# Antibody Fv changes at the helical face of an Hpt domain

The surface that the antibody covered on its target, an Hpt domain-containing protein, was mostly helical. It combined a small nonpolar patch of alanine, valine, glycine and proline with acidic and basic side chains on the neighboring helices, and it took in the N-terminal loop. All structures and binding effects described here were computed, and none was checked by experiment.

Target sequence: MQDISPTVDFPYLEGFAAGDFVVIDAVLGLFCEQAQIWMALLETDGDQWIDAVHTIKGAARGIGAFPLGEACERAEAVGPAGIGAVRRALDAALLEVEAYRQGLAVRQA

Starting Fv: VH: QVQLQQSGAELVRPGTSVKVSCKASGYTFTDYLMEWIKQRPGQGLEWIGVIDPEDGQKNYNEKFRVKATLTADKSSSTAYMQLSSLTSDDSAVYFCARDILEYWGQGTLVTVSA VL: DIVMTQAAPSVPVTPGESVSISCRSSKSVVNSGGTNNLFWFLQRPGQSPQVLIYRASNRQSGVPDRFSGSGSGTAFTLRISRVEAEDVGVYYCMQTVQGPYTFGSGTRLEIK

The two are predicted to dock like this:
């Protein structure tokens, strides 16, 4: 496991997008929109969480939410016992993303 | 300084049950999954299963699904493993471990003697 | 279950020499994201196991750089350069790509 990682590594995302904050905000907006669907799919009845976890993992790594990606990888390996950690990590990532996007909006004002 | 402090050695009779405890300190107990590992002399390491202390969700190695019961008590930051219907094959050292086996308890020797 | 095989039950070594310990898995341990979910542990006499290498090639914090891991897919190697007396113990590989997590049978490093 990594030592200490930020909930979202925004410098990673900024480097990847070459500092284009319009693109960054659009990508993060899509993440926020999809997260509500993912939360619903993470309910433990049935197998719908499996595909959701795989999808969340890719999205998390794409925006630099590496602890969320690791929680997803763990849930893929251990099954339903890992879903709670995915939910908690997704909630934490959402709070960070929303705060970051608010900061972008303030800078444009 | 993450610490996992396990309960002491147990000498028990066949057909009984035993409950091993694992008290966590140095971190937020409910933030991490807790795992249990069996080590018999000369037979290496076996993964028993895992529990999420926050919601009590569990997943077991099928070999241990009937033998072991994992629980967690949030108020005491303590995970438990109960072994039922003990036989000599259950004689082993049992470890708790956190976070993909990054931090291990010191082990609890369980000896089942007729 | 994925079977992990460590073919050598023990490896004798003279202090200062280098050794390699092999591990093979019955199925690929590469997860859907391309990561090799293969770990190496050392259990010194009378102690709990400790992580040396995570995800095939990454050294755990505090592990000396004379320990290195390599390999991918189904075949992995732990290399210990310039072996020291405190390296004595049993080395285990473990996969975490699929539950249940499974370990190799262990390879004991012995000083000649």
């Amino acid at each position: 496991m990594q030592d200490i990682s930020p909930t979202v590594d925004f410098p990673y995302l900024e480097g990847f997008a070459a500092g284009d904050f319009v693109v960054i905000d659009a990508v993060l907006g899509l993440f926020c929109e999809q997260a509500q669907i993912w939360m619903a799919l993470l309910e433990t009845d049935g197998d719908q969480w499996i595909d959701a976890v795989h999808t969340i993992k890719g999205a998390a790594r794409g925006i630099g939410a590496f602890p969320l990606g690791e929680a997803c990888e763990r849930a893929e390996a251990v099954g339903p016992a890992g879903i709670g950690a995915v939910r908690r990590a997704l909630d934490a990532a959402l709070l960070e993303v929303e705060a970051y996007r608010q900061g972008l909006a303030v800078r444009q004002a | 300084q993450v610490q996992l402090q396990q309960s002491g050695a147990e000498l028990v009779r066949p057909g009984t049950s035993v409950k091993v405890s694992c008290k966590a300190s140095g971190y937020t107990f409910t933030d991490y999954l807790m795992e249990w590992i069996k080590q018999r002399p000369g037979q290496g390491l076996e993964w028993i299963g895992v529990i999420d202390p926050e919601d009590g969700q569990k997943n077991y190695n099928e070999k241990f699904r009937v033998k072991a019961t994992l629980t967690a008590d949030k108020s005491s930051s303590t995970a438990y493993m109960q072994l039922s219907s003990l036989t000599s094959d259950d004689s082993a050292v049992y470890f708790c471990a956190r976070d993909i086996l990054e931090y291990w308890g010191q082990g609890t020797l369980v000896t089942v003697s007729a | 279950d994925i079977v992990m095989t460590q073919a050598a039950p023990s490896v004798p070594v003279t202090p200062g020499e280098s050794v390699s310990i092999s591990c093979r898995s019955s199925k690929s341990v590469v997860n859907s994201g391309g990561t090799n979910n293969l770990f190496w542990f050392l259990q010194r006499p009378g102690q709990s196991p400790q992580v040396l290498i995570y995800r095939a090639s990454n050294r755990q914090s505090g592990v000396p750089d004379r320990f290195s891991g390599s390999g991918s897919g189904t075949a992995f190697t732990l290399r210990i350069s310039r072996v020291e007396a405190e390296d004595v113990g049993v080395y285990y590989c473990m996969q975490t790509v699929q539950g249940p997590y499974t370990f190799g049978s262990g390879t004991r490093l012995e000083i000649k």

Residues are numbered sequentially along each chain, without an antibody numbering scheme. In the starting model, light CDR-L1 reached target H54, K57 and E73, while heavy CDR-H1 and CDR-H3 met target R74. Heavy CDR-H2 and light CDR-L3 both rested against target V78, and CDR-H2 extended to target R88. Each mutant was compared with the parent sequence, meaning the best design up to that point.

## Light N37R and light V97I

Together, light N37R and light V97I were predicted to strengthen binding. Light N37, in CDR-L1, had made a hydrogen bond to target E73. The longer, positively charged arginine lay against that glutamate and formed salt bridges with both target E70 and E73. Light position 97, in CDR-L3, only grazed the target as either valine or isoleucine. Elsewhere, heavy E102 gained contact with target Q2, while light R55 lost its salt bridge to target E73 and light S32 its hydrogen bond to target K57.

Charge pairing by the arginine was the likelier source of the gain, although neither change was tested alone. Both entered the parent sequence.

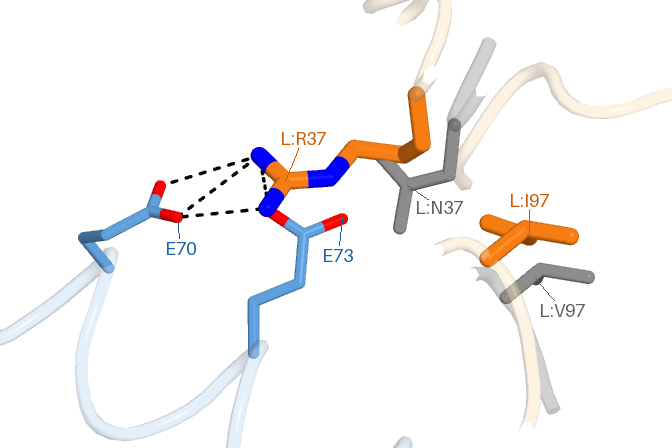
Light N37R and light V97I, with old side chains in gray, new ones in orange, and target E70 and E73 in blue. In every panel, a dashed line is a polar contact in that particular model; the description keeps to bonds found in a majority of the models.

## Heavy Q57K

The heavy Q57K mutant was expected to be a stronger binder than the parent sequence. In CDR-H2, the glutamine had only brushed target P80 and A81, whereas the lysine rested against P80. The methylene groups of a lysine can cover a proline ring, which may have helped. However, the new charge lay near target R87, also positive, and heavy E102 lost its contact with target Q2, so the contacts explained the result only in part. The lysine was carried forward.

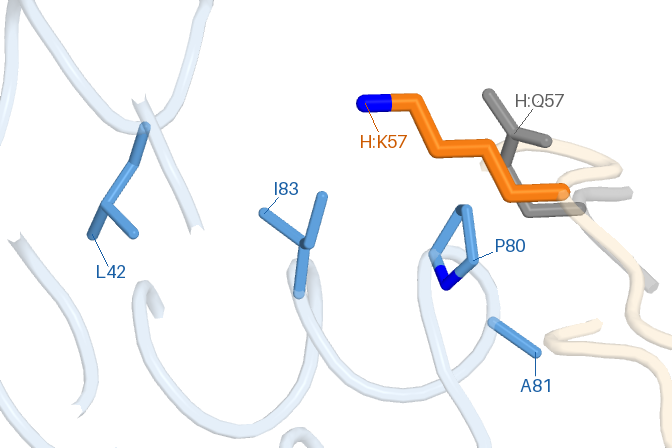
Heavy Q57K with target L42, P80, A81 and I83.

## Heavy D99Y

Heavy D99Y was predicted to weaken binding greatly. In the parent sequence, this CDR-H3 aspartate formed a salt bridge with target R74. The mutant could not be placed reliably on the target, so the contacts of the tyrosine were unknown. Exchanging a small acid for a bulky neutral ring plausibly deprived the arginine of a partner and crowded its surroundings. The aspartate was retained.

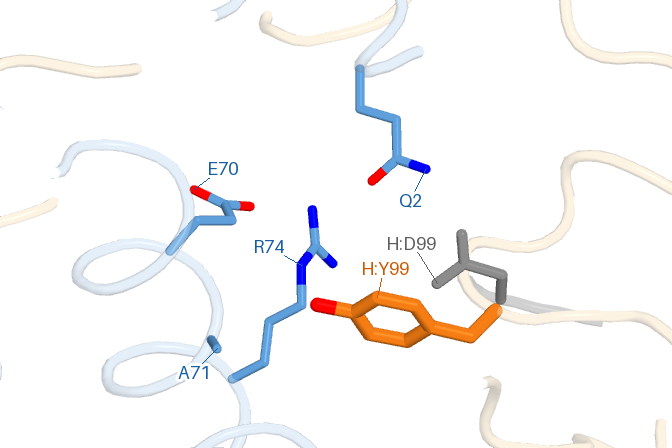
Heavy D99Y with target Q2, E70, A71 and R74.

## Heavy D52K

A large reduction in affinity was expected from heavy D52K. The aspartate, in CDR-H2, had formed a salt bridge with target R88, and the modeling gave no trustworthy arrangement for the mutant complex. In the original orientation, a lysine would have presented a positive charge to that arginine, making repulsion a reasonable explanation. The change was discarded.

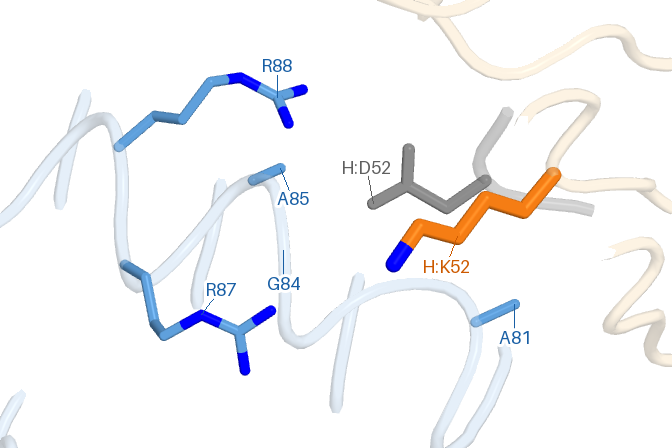
Heavy D52K with target A81, G84, A85, R87 and R88.

## Light S32D

Light S32D was expected to enhance affinity. The CDR-L1 serine had made only glancing contact with target K57 and R61 in the parent sequence, and the aspartate formed salt bridges with both. A short acidic side chain appeared to suit this pair of basic residues, which lay one helical turn apart. Although light Y54 lost its packing against target M1, the mutant became the new parent sequence.

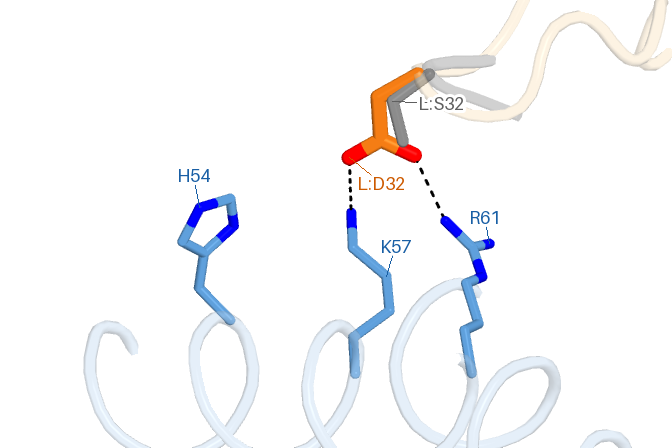
Light S32D with target H54, K57 and R61.

## Heavy E35K and heavy D55M

The mutant combining heavy E35K and heavy D55M was far inferior by the score. Heavy E35, in CDR-H1, had formed a salt bridge with target R74, whereas heavy D55, in CDR-H2, had scarcely reached target G84. No dependable model of the mutant complex emerged. Reversing the charge beside target R74 was the more obvious suspect, but its effect could not be separated from that of the methionine. Neither change was kept.

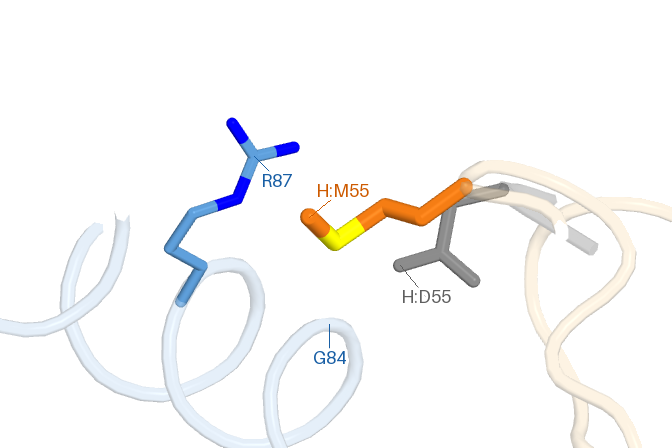
Heavy D55M with target G84 and R87.

## Heavy I100Y

Heavy I100Y left predicted binding essentially unchanged. The CDR-H3 isoleucine had lain against target R74. Tyrosine preserved that contact, extended to target M1 and E70, and formed a hydrogen bond with E70, while light Y54 regained contact with target M1. The position therefore had room for an aromatic ring, but the added contacts brought no clear benefit, perhaps because burying polar groups carries a cost of its own. The parent sequence kept its isoleucine.

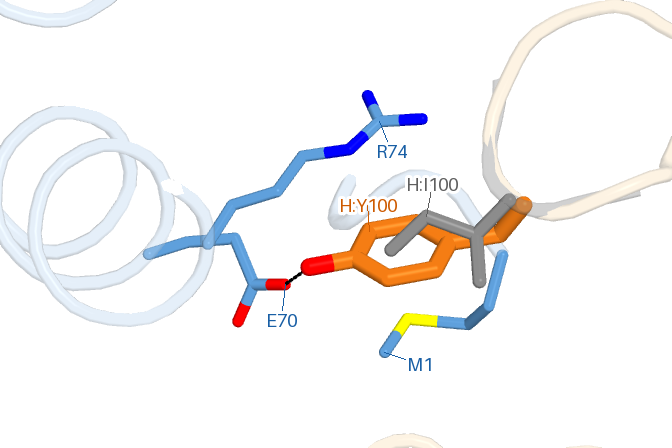
Heavy I100Y with target M1, E70 and R74.

## Heavy E54D

By the score, heavy E54D was about level with the parent sequence. The CDR-H2 glutamate had both leaned on target R88 and formed a salt bridge with it. The shorter aspartate gave up the packing but paired with target R87 as well as R88. Either acid seemed adequate beside these arginines, suggesting that charge mattered more than length here. The glutamate stayed.

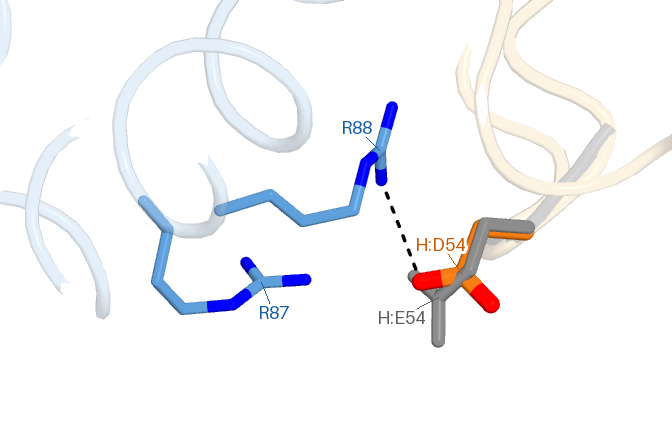
Heavy E54D with target R87 and R88.

## Heavy D52T

With heavy D52T, the Fv was expected to be a much weaker binder. Threonine settled against target A81 but could not replace the salt bridge to target R88, which instead gained a backbone hydrogen bond from heavy D31. Across the interface, light D32 lost its salt bridge to target R61, and light R37 lay close to that positive residue and no longer packed against target E73. The loss of charge pairing in both regions probably contributed. The change was not adopted.

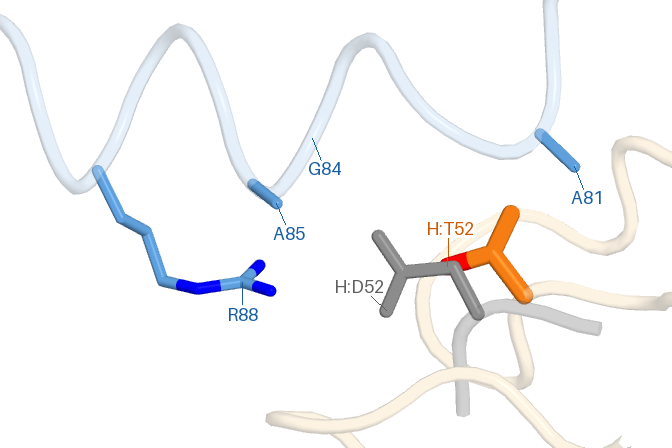
Heavy D52T with target A81, G84, A85 and R88.

## Heavy D52F

Heavy D52F was predicted to have little effect on binding. The phenylalanine ring lay on target G84, where the absence of a side chain leaves the helix surface accessible, and heavy L33 gained contact with target A81. Heavy positions 52 and 54 both lost their salt bridges to target R88, and light R37 lost its packing on target E73. However, heavy D31 now packed against target R88 and formed a salt bridge with it.

Aspartate was thus not indispensable at heavy position 52. New nonpolar contacts and a substitute acid for the arginine may have provided compensation that the threonine mutant lacked. With no clear gain, the parent sequence remained as it was.

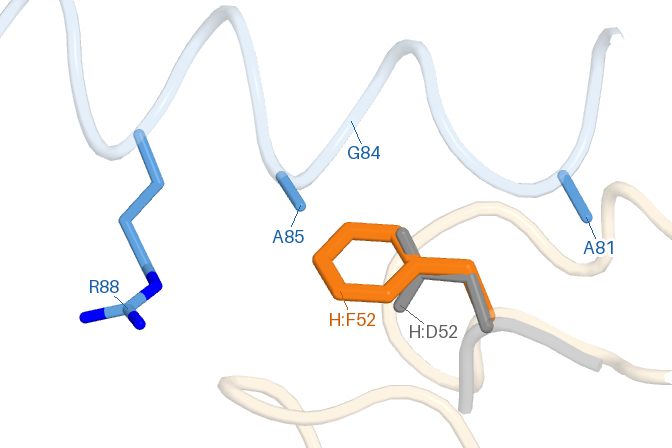
Heavy D52F with target A81, G84, A85 and R88.

## Heavy V50G and heavy E54L

Pairing heavy V50G with heavy E54L was expected to reduce affinity sharply. Glycine removed the side chain that had covered target V78, and leucine only skimmed target R87 and R88, with no charge to replace the salt bridge to R88. Heavy L33 shifted from target R74 to A81, and heavy N59 lost its hydrogen bond to the backbone of target V78. New packing by heavy K57 on target A81 and I83 apparently did not make up the difference. Either CDR-H2 change could have been responsible, and both were dropped.

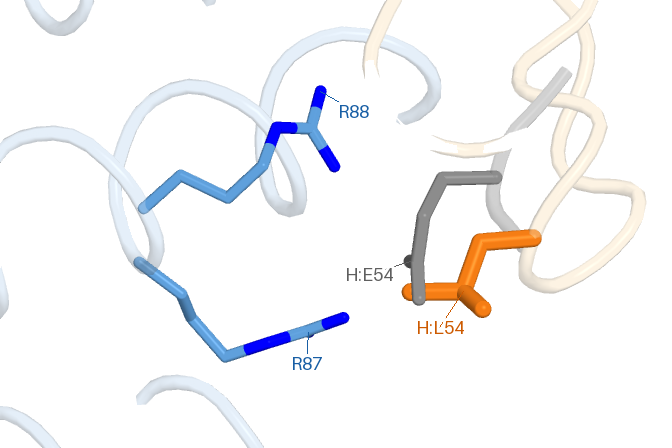
Heavy E54L with target R87 and R88.

## Heavy K57R

The heavy K57R mutant was expected to bind about as well as the parent sequence. Arginine maintained the contact with target P80 and added one with target I83, but its charge sat near target R87, and light R37 lost its packing on target E73. Both long basic side chains reached the proline, consistent with packing being their advantage over the original glutamine. Lysine was retained.

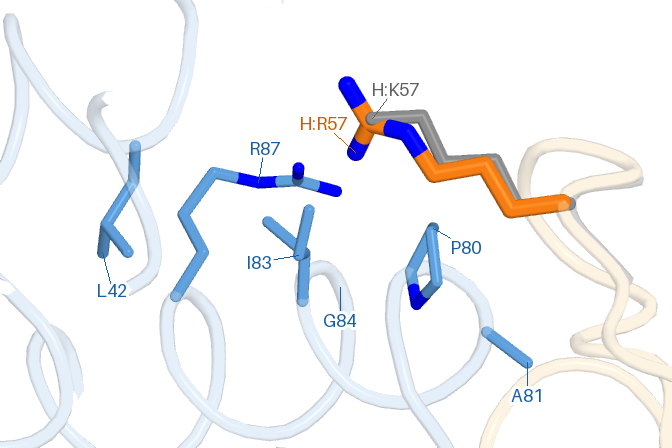
Heavy K57R with target residues including P80, I83 and R87.

## Heavy D52G and light D32Q

Heavy D52G and light D32Q, made together, were predicted to weaken binding substantially. Heavy G52 had no salt bridge to target R88 and hardly met target A81. Light Q32, being neutral, lost the salt bridges to target K57 and R61, and light R37 again lay near the like charge of target R61. Removing acids from separate basic patches offered a likely explanation, though the share of each change was unresolved. The parent sequence kept both aspartates.

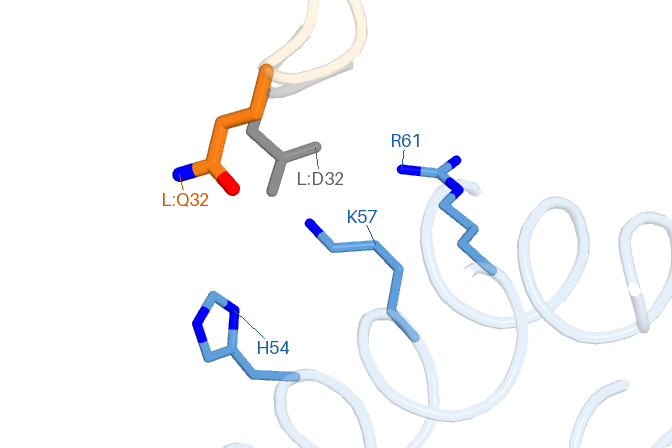
Light D32Q with target H54, K57 and R61.

## Heavy L33Y

Heavy L33Y was markedly inferior by the score. Like the CDR-H1 leucine it replaced, tyrosine lay against target R74, and it also reached target G82 and A85. Light Y54 and Q60 picked up contacts with target M1. Meanwhile, heavy W47 came away from target V78, and salt bridges were lost between heavy E54 and target R88 and between light R55 and target D3. The larger ring may have altered how the whole Fv was seated. Leucine remained in place.

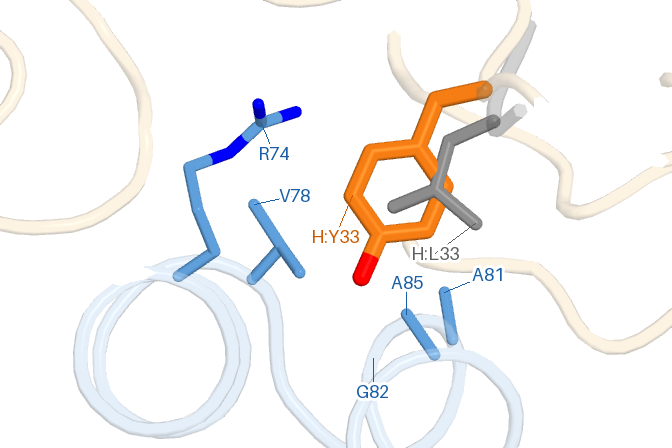
Heavy L33Y with target R74, V78, A81, G82 and A85.

## Heavy E102Y and light G99A

A weaker binder was expected when heavy E102Y was combined with light G99A. In CDR-H3, tyrosine lay against target M1 and Q2 but lacked the glutamate's hydrogen bond to the M1 backbone. In CDR-L3, alanine preserved the main-chain hydrogen bond with target A77 and added contact with target V78. Heavy W47 lost its own contact with that valine, however, and light Y54 and R55 lost their interactions with target Q2 and D3, respectively. These losses may have outweighed the new packing, but they could not be assigned to one change. Neither was carried forward.

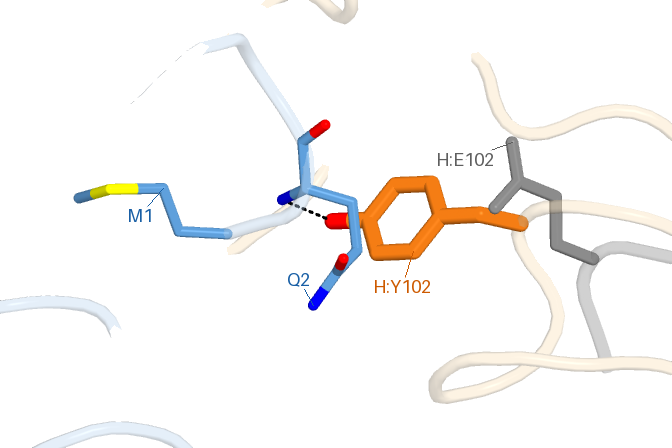
Heavy E102Y with target M1 and Q2.

## Heavy V50A

Heavy V50A was predicted to weaken binding. Alanine no longer covered target V78 and made only marginal contact with target A81. Heavy L33 and N59 found new packing nearby, but heavy K57 left target P80 and light D32 lost its salt bridge to target R61. This single change suggested that the bulk of valine helped to seat CDR-H2, in agreement with the earlier mutant containing glycine here. Valine was kept.

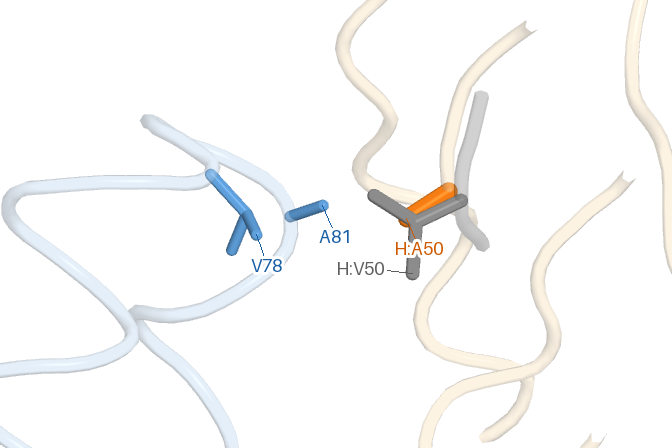
Heavy V50A with target V78 and A81.

## The resulting sequence

The best design overall carried light N37R, light V97I, heavy Q57K and light S32D. It was far superior to the starting Fv by the score, although its interface was predicted with only moderate confidence.

Final Fv: VH: QVQLQQSGAELVRPGTSVKVSCKASGYTFTDYLMEWIKQRPGQGLEWIGVIDPEDGKKNYNEKFRVKATLTADKSSSTAYMQLSSLTSDDSAVYFCARDILEYWGQGTLVTVSA VL: DIVMTQAAPSVPVTPGESVSISCRSSKSVVNDGGTNRLFWFLQRPGQSPQVLIYRASNRQSGVPDRFSGSGSGTAFTLRISRVEAEDVGVYYCMQTIQGPYTFGSGTRLEIK

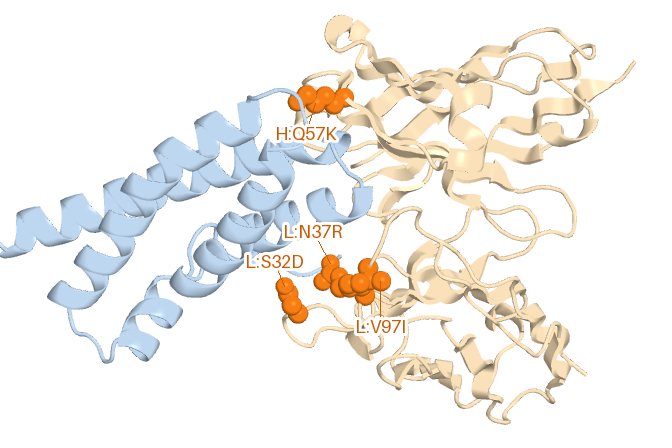
The final complex, with the target in pale blue, the binder in pale orange, and side chains that differ from the start as orange spheres.

## What the predictions favored on this target

The predictions favored charges matched to each local patch. On the light chain, that meant an acid at position 32 for target K57 and R61, and probably arginine at position 37 for target E70 and E73. On the heavy chain, it meant keeping E35 and D99 near target R74 and supplying acids for target R88. Heavy position 54 accepted either acid, while the only tolerated replacement tried for heavy D52 was phenylalanine, with heavy D31 taking over the salt bridge.

Around target V78, the preferred model used nonpolar side chains at heavy W47, heavy V50 and light Y101, supported by hydrogen bonds from heavy N59 and light G99 to the target backbone. Lysine or arginine at heavy position 57 covered target P80. Leucine at heavy position 33 and isoleucine or tyrosine at heavy position 100 lay along target R74.

The predictions argued against reversing the acids that faced target arginines or removing them without compensation, shrinking heavy V50, and enlarging heavy L33 to tyrosine. Extra local packing offered no predicted advantage when it came at the expense of established contacts with target V78 and the charged residues around it.